# A nanobody against a Flavihumibacter LytTR-type domain

The target is an HTH LytTR-type domain-containing protein from an unclassified Flavihumibacter, and the sequence used may be just one domain of it.

Target sequence: MVTEELLIRNGKKWVVVPQTQIKYIVSENKLCKVVTATHEYLLSTPLQVLEADLPGHVFIKVHRSCIVAWSSITAITDSAIFIDKLELPVSRKILMDIKNRYQKKYY

The binder is a 125-residue nanobody (VHH), numbered sequentially along its chain rather than by an antibody scheme.

Starting nanobody: DVQLVESGGGSVQAGGSLRLSCAASGKTSSIYAMGWFRQAPGKEREGVAAGITSDGSTYYADSVKGRFTVSLDNAENTVYLQMNSLKPEDTALYYCAATIARSTIESVNRPWLYWGQGTQVTVSS

The two are predicted to dock like this:
């Protein structure tokens, strides 16, 4: 469960991608792009299918077109989340859900 | 949400010009960048040109530099692509895209969250 992997078709081979390596998944014009620190993988699988198959304690959907790994979020503001240098504006509802995950352990 | 509608595609002879337009509607104030992508049959989709809404900065694929110009009309929430000196290899389905994500480097500017349906550009020899 914590060590689960995705088996992704990449050209002529299947690539094993640990869920722990995934930073985010974005739907870009009918293709899903799975982004890790080192590679991007393109899938024809719809984002809705990936959302249903991926564990909610590891991933959160933050936009109609974007699912992020909880572990990849490096900072939060009043209007956005950060994945390293990537700033992604999110709704107030999504920010509340993210803050609630930390159970108000703010310092 | 953001909706994008392209127009201006068509057929032209090599050496000709076309101007593509893409109008954004909805929550357009959140758009950080608008740009153009293309996909030819049997090829991977590639970025063509983009503009940053806040400061007007632009970038281009090497294959179109000097021939294509991207421009933004922030008042009309519209991005344009002026395509000059067209070549048969420019033949593709051209997509308008927009992102609300911000980044300081090109590689992390990849989550383009909104896409149009595409407009066909055909360049005959």

The site consists mostly of strands. It combines nonpolar target residues (Val26, Cys66, Leu86, Leu88, Pro89) with polar and charged ones (Tyr24, Glu28, Asn29, Lys33, Glu40, His63, Arg64, Ser65, Lys85, Glu87). The nanobody meets it mainly through CDR3, where all the mutations lie, with some help from its framework.

All structures and outcomes here are computed predictions, untested by experiment. Each variant is built on and compared with the incumbent, the best design up to that point.

## CDR3 across the site

Variant 1 combines Arg102Trp and Tyr114Phe. Arg102 lies against target Glu87, their backbones hydrogen-bonded, while Tyr114 touches and hydrogen-bonds to target His63. The result is a large predicted loss, with no reliable placement of the nanobody. Removing a positive charge beside a glutamate could be responsible, as could removing the tyrosine hydroxyl.

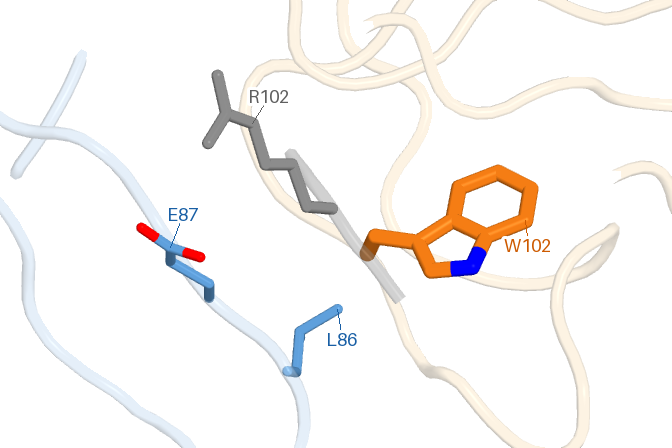
Arg102Trp near target Leu86 and Glu87, with the old side chain gray, the new one orange and target residues blue. In every panel, a dashed line is a polar contact in that particular model; only those that persist from model to model count as bonds in the text.

Variant 2 carries Arg110Pro and Leu113Phe. Arg110 forms a salt bridge with target Glu40 and a backbone hydrogen bond to target Lys33. Leu113 touches target His63, and its backbone bonds to target Ser65. The pair is predicted to strengthen binding and becomes the incumbent. Pro110 only grazes the target, and Tyr114 loses its packing against target His63, but Phe113 spreads over target Val26, His63, Cys66 and Leu88. Covering this largely nonpolar patch with a ring plausibly outweighs the lost polar bonds, though proline may also help by stiffening the loop.

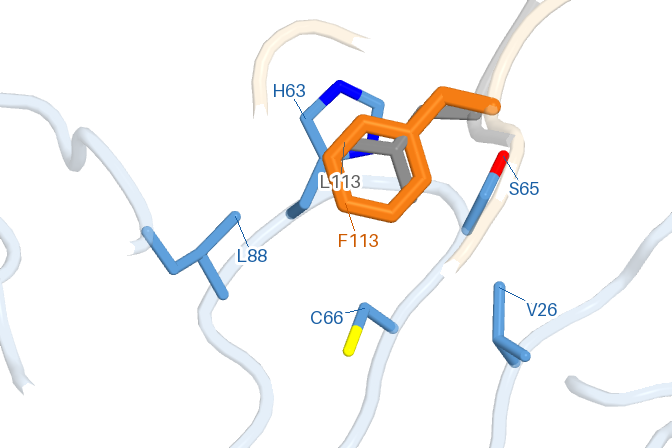
Leu113Phe among target Val26, His63, Ser65, Cys66 and Leu88.

Variant 3 makes Arg102Lys, at the contact with target Glu87, and Asn109Tyr, where the asparagine skims target Tyr24, Lys33 and Glu40. Binding is predicted to weaken. Lys102 keeps the arginine's contacts, Tyr109 stays as peripheral as its predecessor, and Tyr114 settles back against target His63. These contacts do not account for the loss.

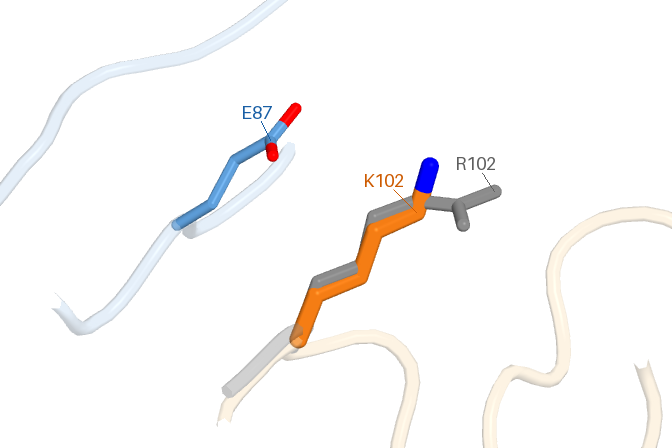
Arg102Lys beside target Glu87.

## Around target Val26 and Glu28

In variant 4, Pro111Val alters a residue resting on target Tyr24, Val26 and Leu86, and Trp112Tyr alters one whose backbone hydrogen-bonds to target Glu28. This is a predicted loss. Val111 reaches the same partners, but Tyr112 lacks the bond and only brushes the target. Proline's rigidity or tryptophan's bulk may be needed to hold this stretch in position.

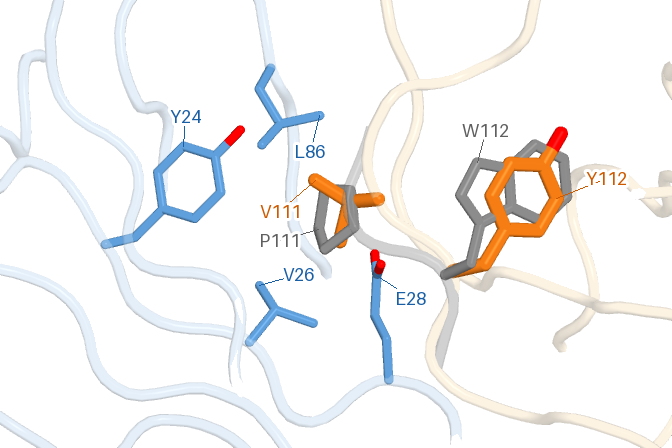
Pro111Val and Trp112Tyr with target Tyr24, Val26, Glu28 and Leu86.

Variant 5 pairs Ser103Ala with Trp112Lys. Ser103 touches target Leu86, and Trp112 supplies the backbone bond to target Glu28. The mutations are predicted to weaken binding greatly, leaving no dependable model of the complex. A lysine near a glutamate looks attractive, but the existing bond uses the main chain, and the large ring may support the loop's shape. A contribution from Ala103 cannot be excluded.

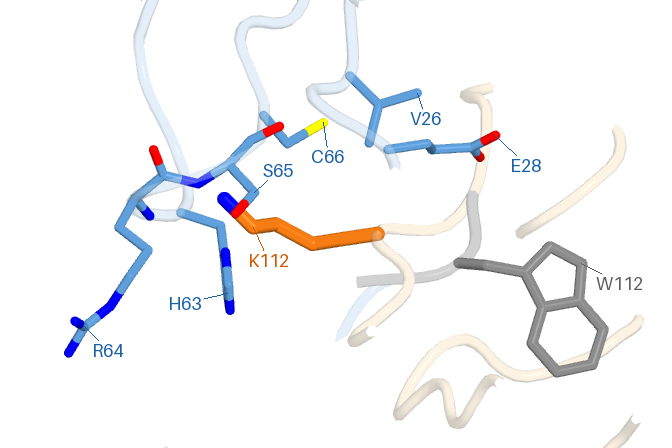
Trp112Lys, overlaid on the incumbent's pose, near target Val26, Glu28, His63 and Arg64.

Variant 6 has Trp112Tyr together with Tyr114Glu, changing the residues that hydrogen-bond to target Glu28 and His63, respectively. A predicted loss follows. Tyr112 keeps the backbone bond this time, Glu114 trades target His63 for a salt bridge with target Arg64, and Ile105 reaches target Lys85. A surface salt bridge competes with water and may be poor compensation for a smaller ring at 112 and none at 114.

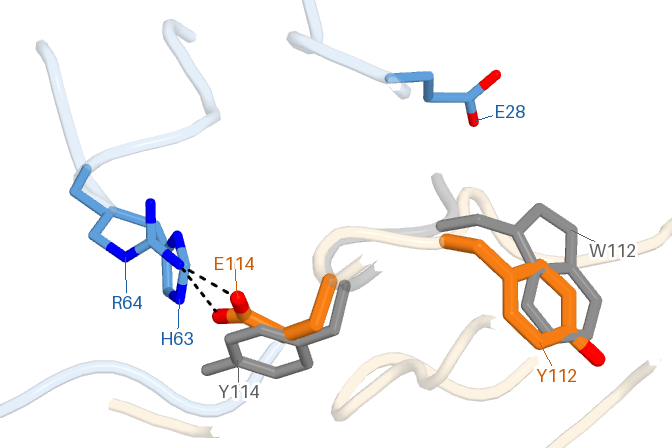
Trp112Tyr and Tyr114Glu with target Glu28, His63 and Arg64.

## The strand from target Leu86 to Pro89

Variant 7 introduces Ala101Lys and Arg102Thr. Ala101 lies lightly along target residues 86 to 89, next to the backbone pairing of Arg102 with target Glu87. The predicted loss is large, and the binding mode becomes uncertain. Lysine would bring a charge close to the target's leucines, while threonine lacks arginine's reach and charge, so either could disturb the pairing.

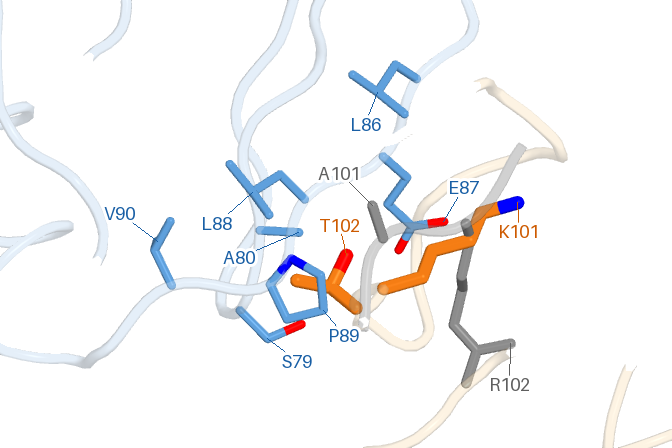
Ala101Lys and Arg102Thr, overlaid on the incumbent's pose, along target Leu86, Glu87, Leu88 and Pro89.

Variant 8 joins Arg102Glu, opposite target Glu87, to Phe113Leu, on the patch formed by target Val26, His63, Cys66 and Leu88. Binding is predicted to weaken sharply, and no trustworthy pose emerges. Leu113 allowed a defined interface in the starting design, so repulsion between Glu102 and target Glu87 is the stronger suspect, perhaps compounded by the missing ring.

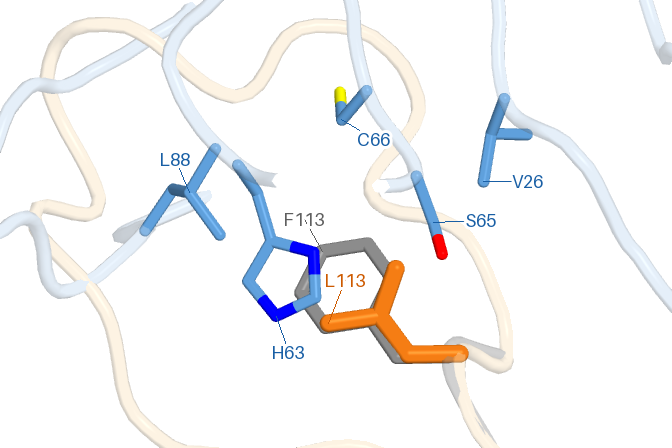
Phe113Leu, overlaid on the incumbent's pose, with target Val26, His63, Cys66 and Leu88.

Variant 9 consists of Ile100Val and Ser103Arg, at residues that lean on target Leu88 and Leu86, respectively. It is predicted to weaken binding. Val100 only skims target Glu87 and Pro89, and Arg103 makes a glancing contact with target Lys85. Both leucine contacts are gone, probably because valine is too short and arginine is ill suited to a spot between a leucine and a lysine.

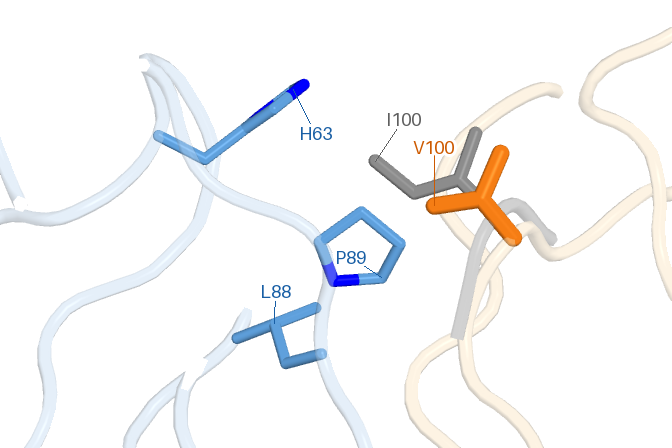
Ile100Val near target His63, Leu88 and Pro89.

## The nonpolar center and its neighbors

Variant 10 makes Pro111Ile and Trp112Pro. The original proline sits on target Tyr24, Val26 and Leu86, and the tryptophan's backbone bonds to target Glu28. The outcome is a large predicted loss without a well-defined complex. Shifting the proline along by one residue changes where the backbone is constrained and removes the amide hydrogen at 112, which may undo the local geometry.

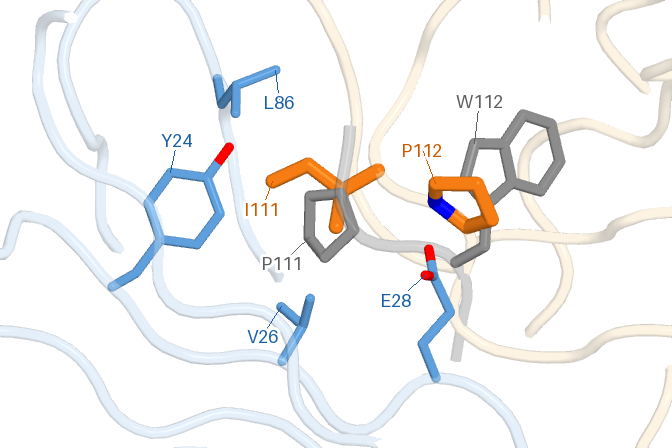
Pro111Ile and Trp112Pro with target Tyr24, Val26, Glu28 and Leu86.

Variant 11 brings together Pro110Ile and Phe113Val. Pro110 has only faint contacts with target Tyr24, Glu28, Lys33 and Leu86, whereas Phe113 covers target Val26, His63, Cys66 and Leu88. The combination is predicted to weaken binding. Ile110 gains packing against target Leu86 and a backbone bond to target Lys33, and Tyr114 again rests on target His63. Val113, however, reaches only target His63 and Ser65, and the uncovered nonpolar surface probably costs more than the additions supply.

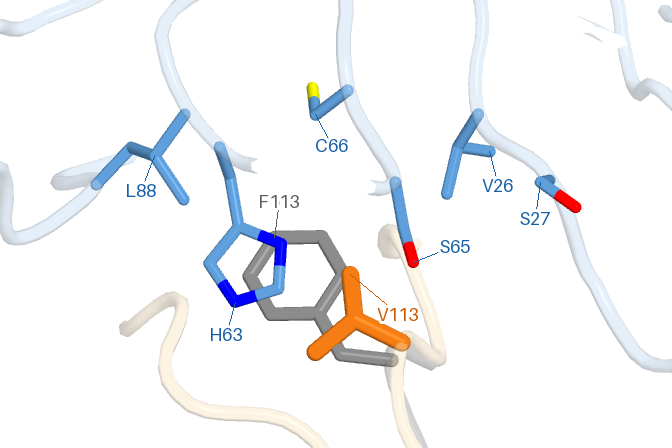
Phe113Val with target Val26, His63, Ser65, Cys66 and Leu88.

In variant 12, Arg102Phe replaces the partner of target Glu87, and Pro110Arg replaces the loosely engaged proline near target Lys33 and Leu86. A large predicted loss results, with the nanobody's position unresolved. Arg110 was accommodated in the starting design, which points toward Phe102, a ring with no polar group to offer the glutamate.

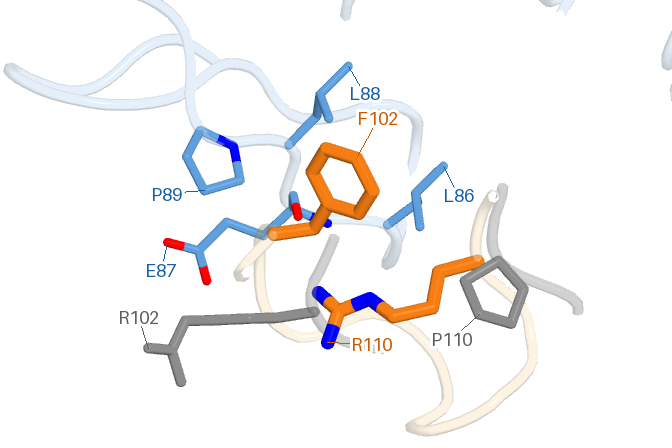
Arg102Phe and Pro110Arg, overlaid on the incumbent's pose, with target Leu86, Glu87, Leu88 and Pro89.

Variant 13 couples Arg102Met with Pro111Val, changing the residue beside target Glu87 and the one on target Tyr24, Val26 and Leu86. Binding is predicted to weaken severely, and the model offers no credible arrangement. Val111 retained its contacts in variant 4, so methionine may be the larger problem: it is long and flexible like arginine, but nonpolar.

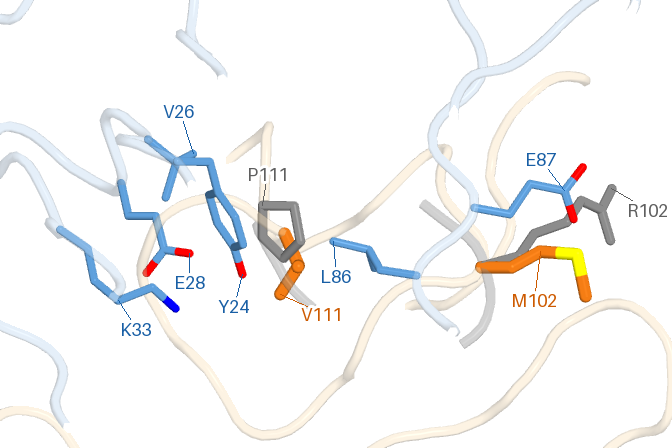
Arg102Met and Pro111Val, overlaid on the incumbent's pose, with target Tyr24, Val26, Leu86 and Glu87.

Variant 14 contains Ile100Leu and Pro111Tyr. Ile100 touches target Leu88, and Pro111 nestles against target Tyr24, Val26 and Leu86. The predicted loss is again large, with no secure pose. Tyrosine may be too bulky for the proline's place, although the altered branching at 100 could also matter.

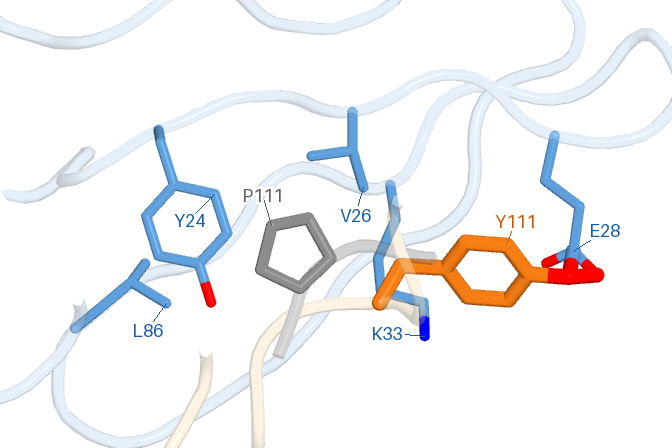
Pro111Tyr with target Tyr24, Val26, Glu28, Lys33 and Leu86.

Variant 15 pairs Pro110Ile with Phe113Tyr, replacing the proline that grazes target Leu86 and its neighbors and the ring on target Val26, His63, Cys66 and Leu88. This is a predicted gain, and the variant becomes the incumbent. Ile110 rests on target Leu86, while Tyr113 keeps target Val26, His63 and Cys66 and exchanges Leu88 for Ser65. Elsewhere, Thr104 pairs its backbone with target Lys85, Ile105 leans on that lysine, and Tyr114 regains packing against target His63.

Variant 11 differs from this one only at 113, so tyrosine is favored over valine there, probably because its ring spans the patch. The gain over the previous incumbent cannot be assigned to either mutation alone.

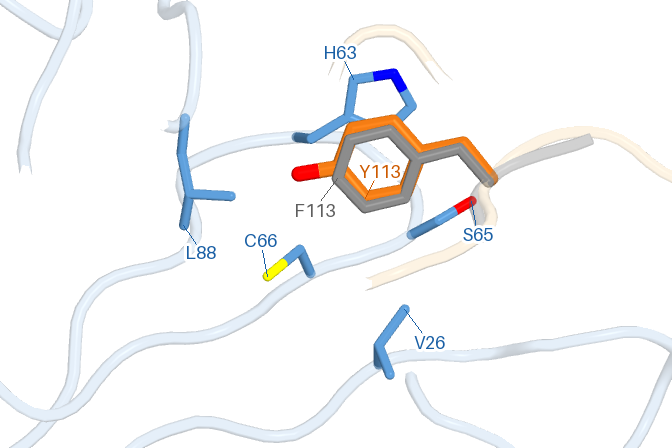
Phe113Tyr among target Val26, His63, Ser65, Cys66 and Leu88.

## Target Lys85 and the Cys66 patch

Variant 16 makes Thr104Ile, at the backbone bond to target Lys85, and Tyr113Asp, at the ring on target Val26, His63, Ser65 and Cys66. It is predicted to weaken binding drastically, and no convincing complex forms. Aspartate puts a short, charged side chain on a partly nonpolar surface, a likely cause, though the effect of Ile104 is unknown.

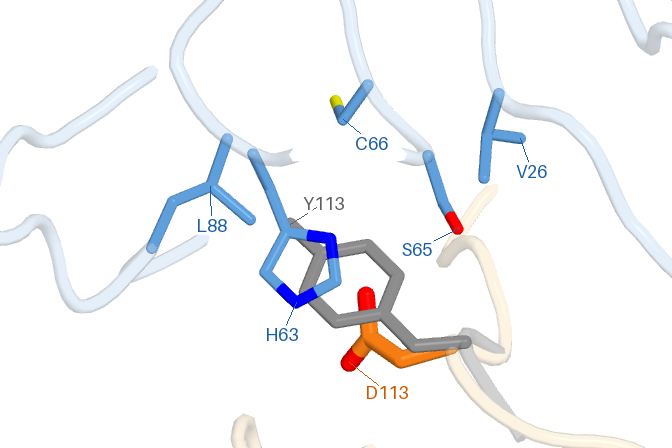
Tyr113Asp, overlaid on the incumbent's pose, with target Val26, His63, Ser65 and Cys66.

Variant 17 carries Ala101Trp and Ile105Leu. Ala101 scarcely meets target residues 86 to 89, and Ile105 lies against target Lys85. The result is a predicted loss. Trp101 reaches target Cys66, Ile83, Leu86 and Leu88, and Ile100 and Tyr113 both pick up target Leu88. Yet Leu105 has no stable contact, Ile100 leaves target Pro89, and hydrogen bonds disappear between Thr104 and target Lys85 and between framework Arg45 and target Glu28. The large ring may gain its nonpolar contacts by displacing the rest of the nanobody.

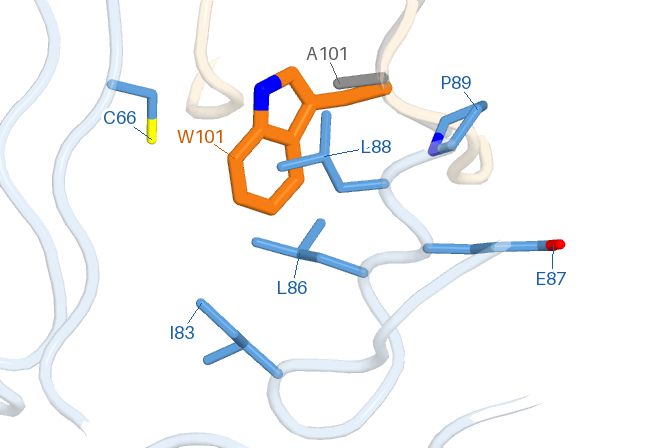
Ala101Trp with target Cys66, Ile83, Leu86 and Leu88.

Variant 18 combines Arg102Gln, beside target Glu87, with Tyr113Phe, on target Val26, His63, Ser65 and Cys66. Binding is predicted to weaken. Gln102 preserves the contacts with target Glu87, while Phe113 touches target His63, Cys66 and Leu88. Ser103 gains target Leu86 and Ile110 bonds to target Lys33, but Thr104 and Ile105 release target Lys85, and Ile100 leaves target Pro89. The loop seems to settle differently without the charge at 102 or the hydroxyl at 113.

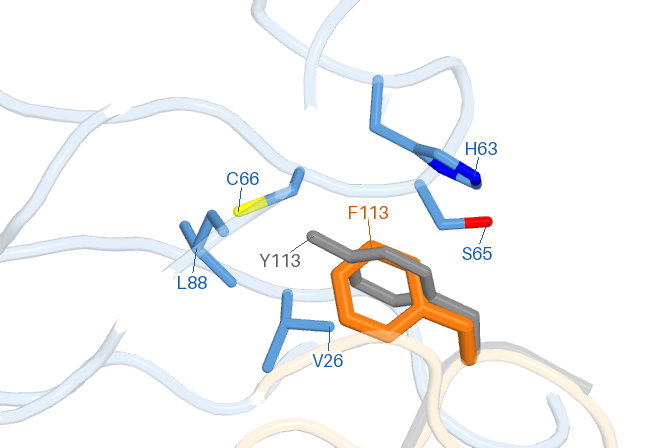
Tyr113Phe with target Val26, His63, Ser65, Cys66 and Leu88.

Variant 19 swaps neighbors through Ser103Thr and Thr104Ser. Ser103 brushes target Lys85, and Thr104 bonds to it backbone to backbone. Predicted binding is essentially unchanged, and the incumbent stays. Thr103 now hydrogen-bonds to the backbone of target Lys85, Ser104 makes only light contact, and Tyr113 loses target Ser65. One bond to the lysine apparently substitutes for the other.

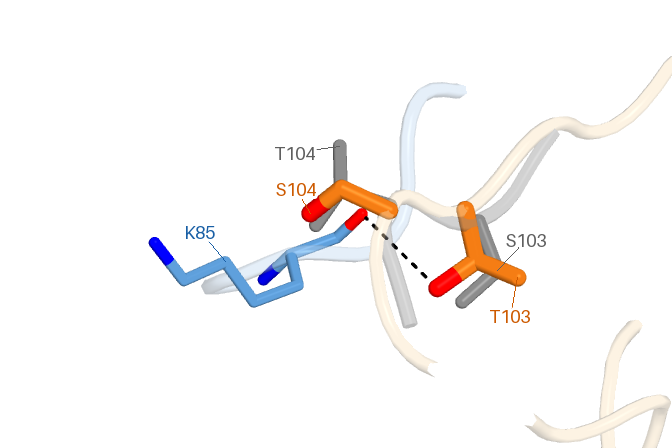
Ser103Thr and Thr104Ser beside target Lys85.

## The whole interface

The best design overall is variant 15, which differs from the start by Arg110Ile and Leu113Tyr. It is predicted to bind more strongly than the starting nanobody, and its interface is modelled with confidence.

Final nanobody: DVQLVESGGGSVQAGGSLRLSCAASGKTSSIYAMGWFRQAPGKEREGVAAGITSDGSTYYADSVKGRFTVSLDNAENTVYLQMNSLKPEDTALYYCAATIARSTIESVNIPWYYWGQGTQVTVSS

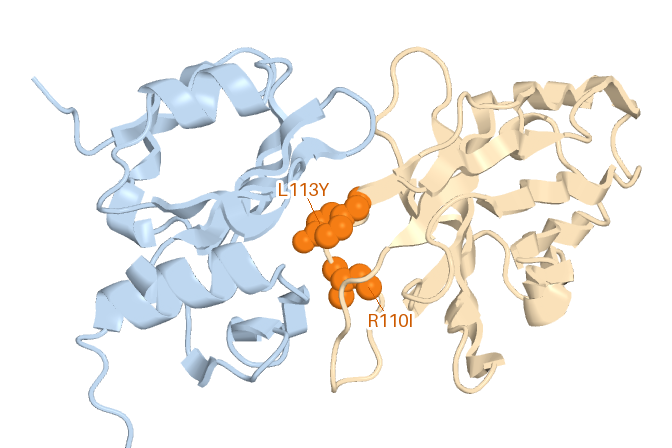
The final complex, with the target pale blue, the nanobody pale orange and the side chains that differ from the start as orange spheres.

Because mutations came in pairs, most preferences at single positions are inferences. The predictions favor an aromatic ring at binder position 113, over target Val26, His63 and Cys66, with tyrosine in the best design. They favor nonpolar Ile110 against target Leu86, even without the original salt bridge to target Glu40. Compact Pro111 belongs on target Tyr24, Val26 and the leucines, followed by Trp112 with its backbone bond to target Glu28 and by Tyr114 at target His63.

Along the strand containing target Glu87, the predictions favor Ile100, a small residue at 101 and arginine at 102. Only variants with a long polar replacement at 102, lysine or glutamine, keep a defined pose, and both are predicted losses. Serine and threonine serve in either order at 103 and 104, beside the contact between Ile105 and target Lys85. The framework contacts of Arg45, Tyr95 and Trp115 around target Glu28 and Asn29 remain in the best design but were never mutated.

The changes to avoid, on these predictions, are acidic, short or nonpolar residues at 102, small or charged ones at 113, replacements for Pro111 or Trp112, and added bulk that gains contacts at the expense of the existing backbone hydrogen bonds.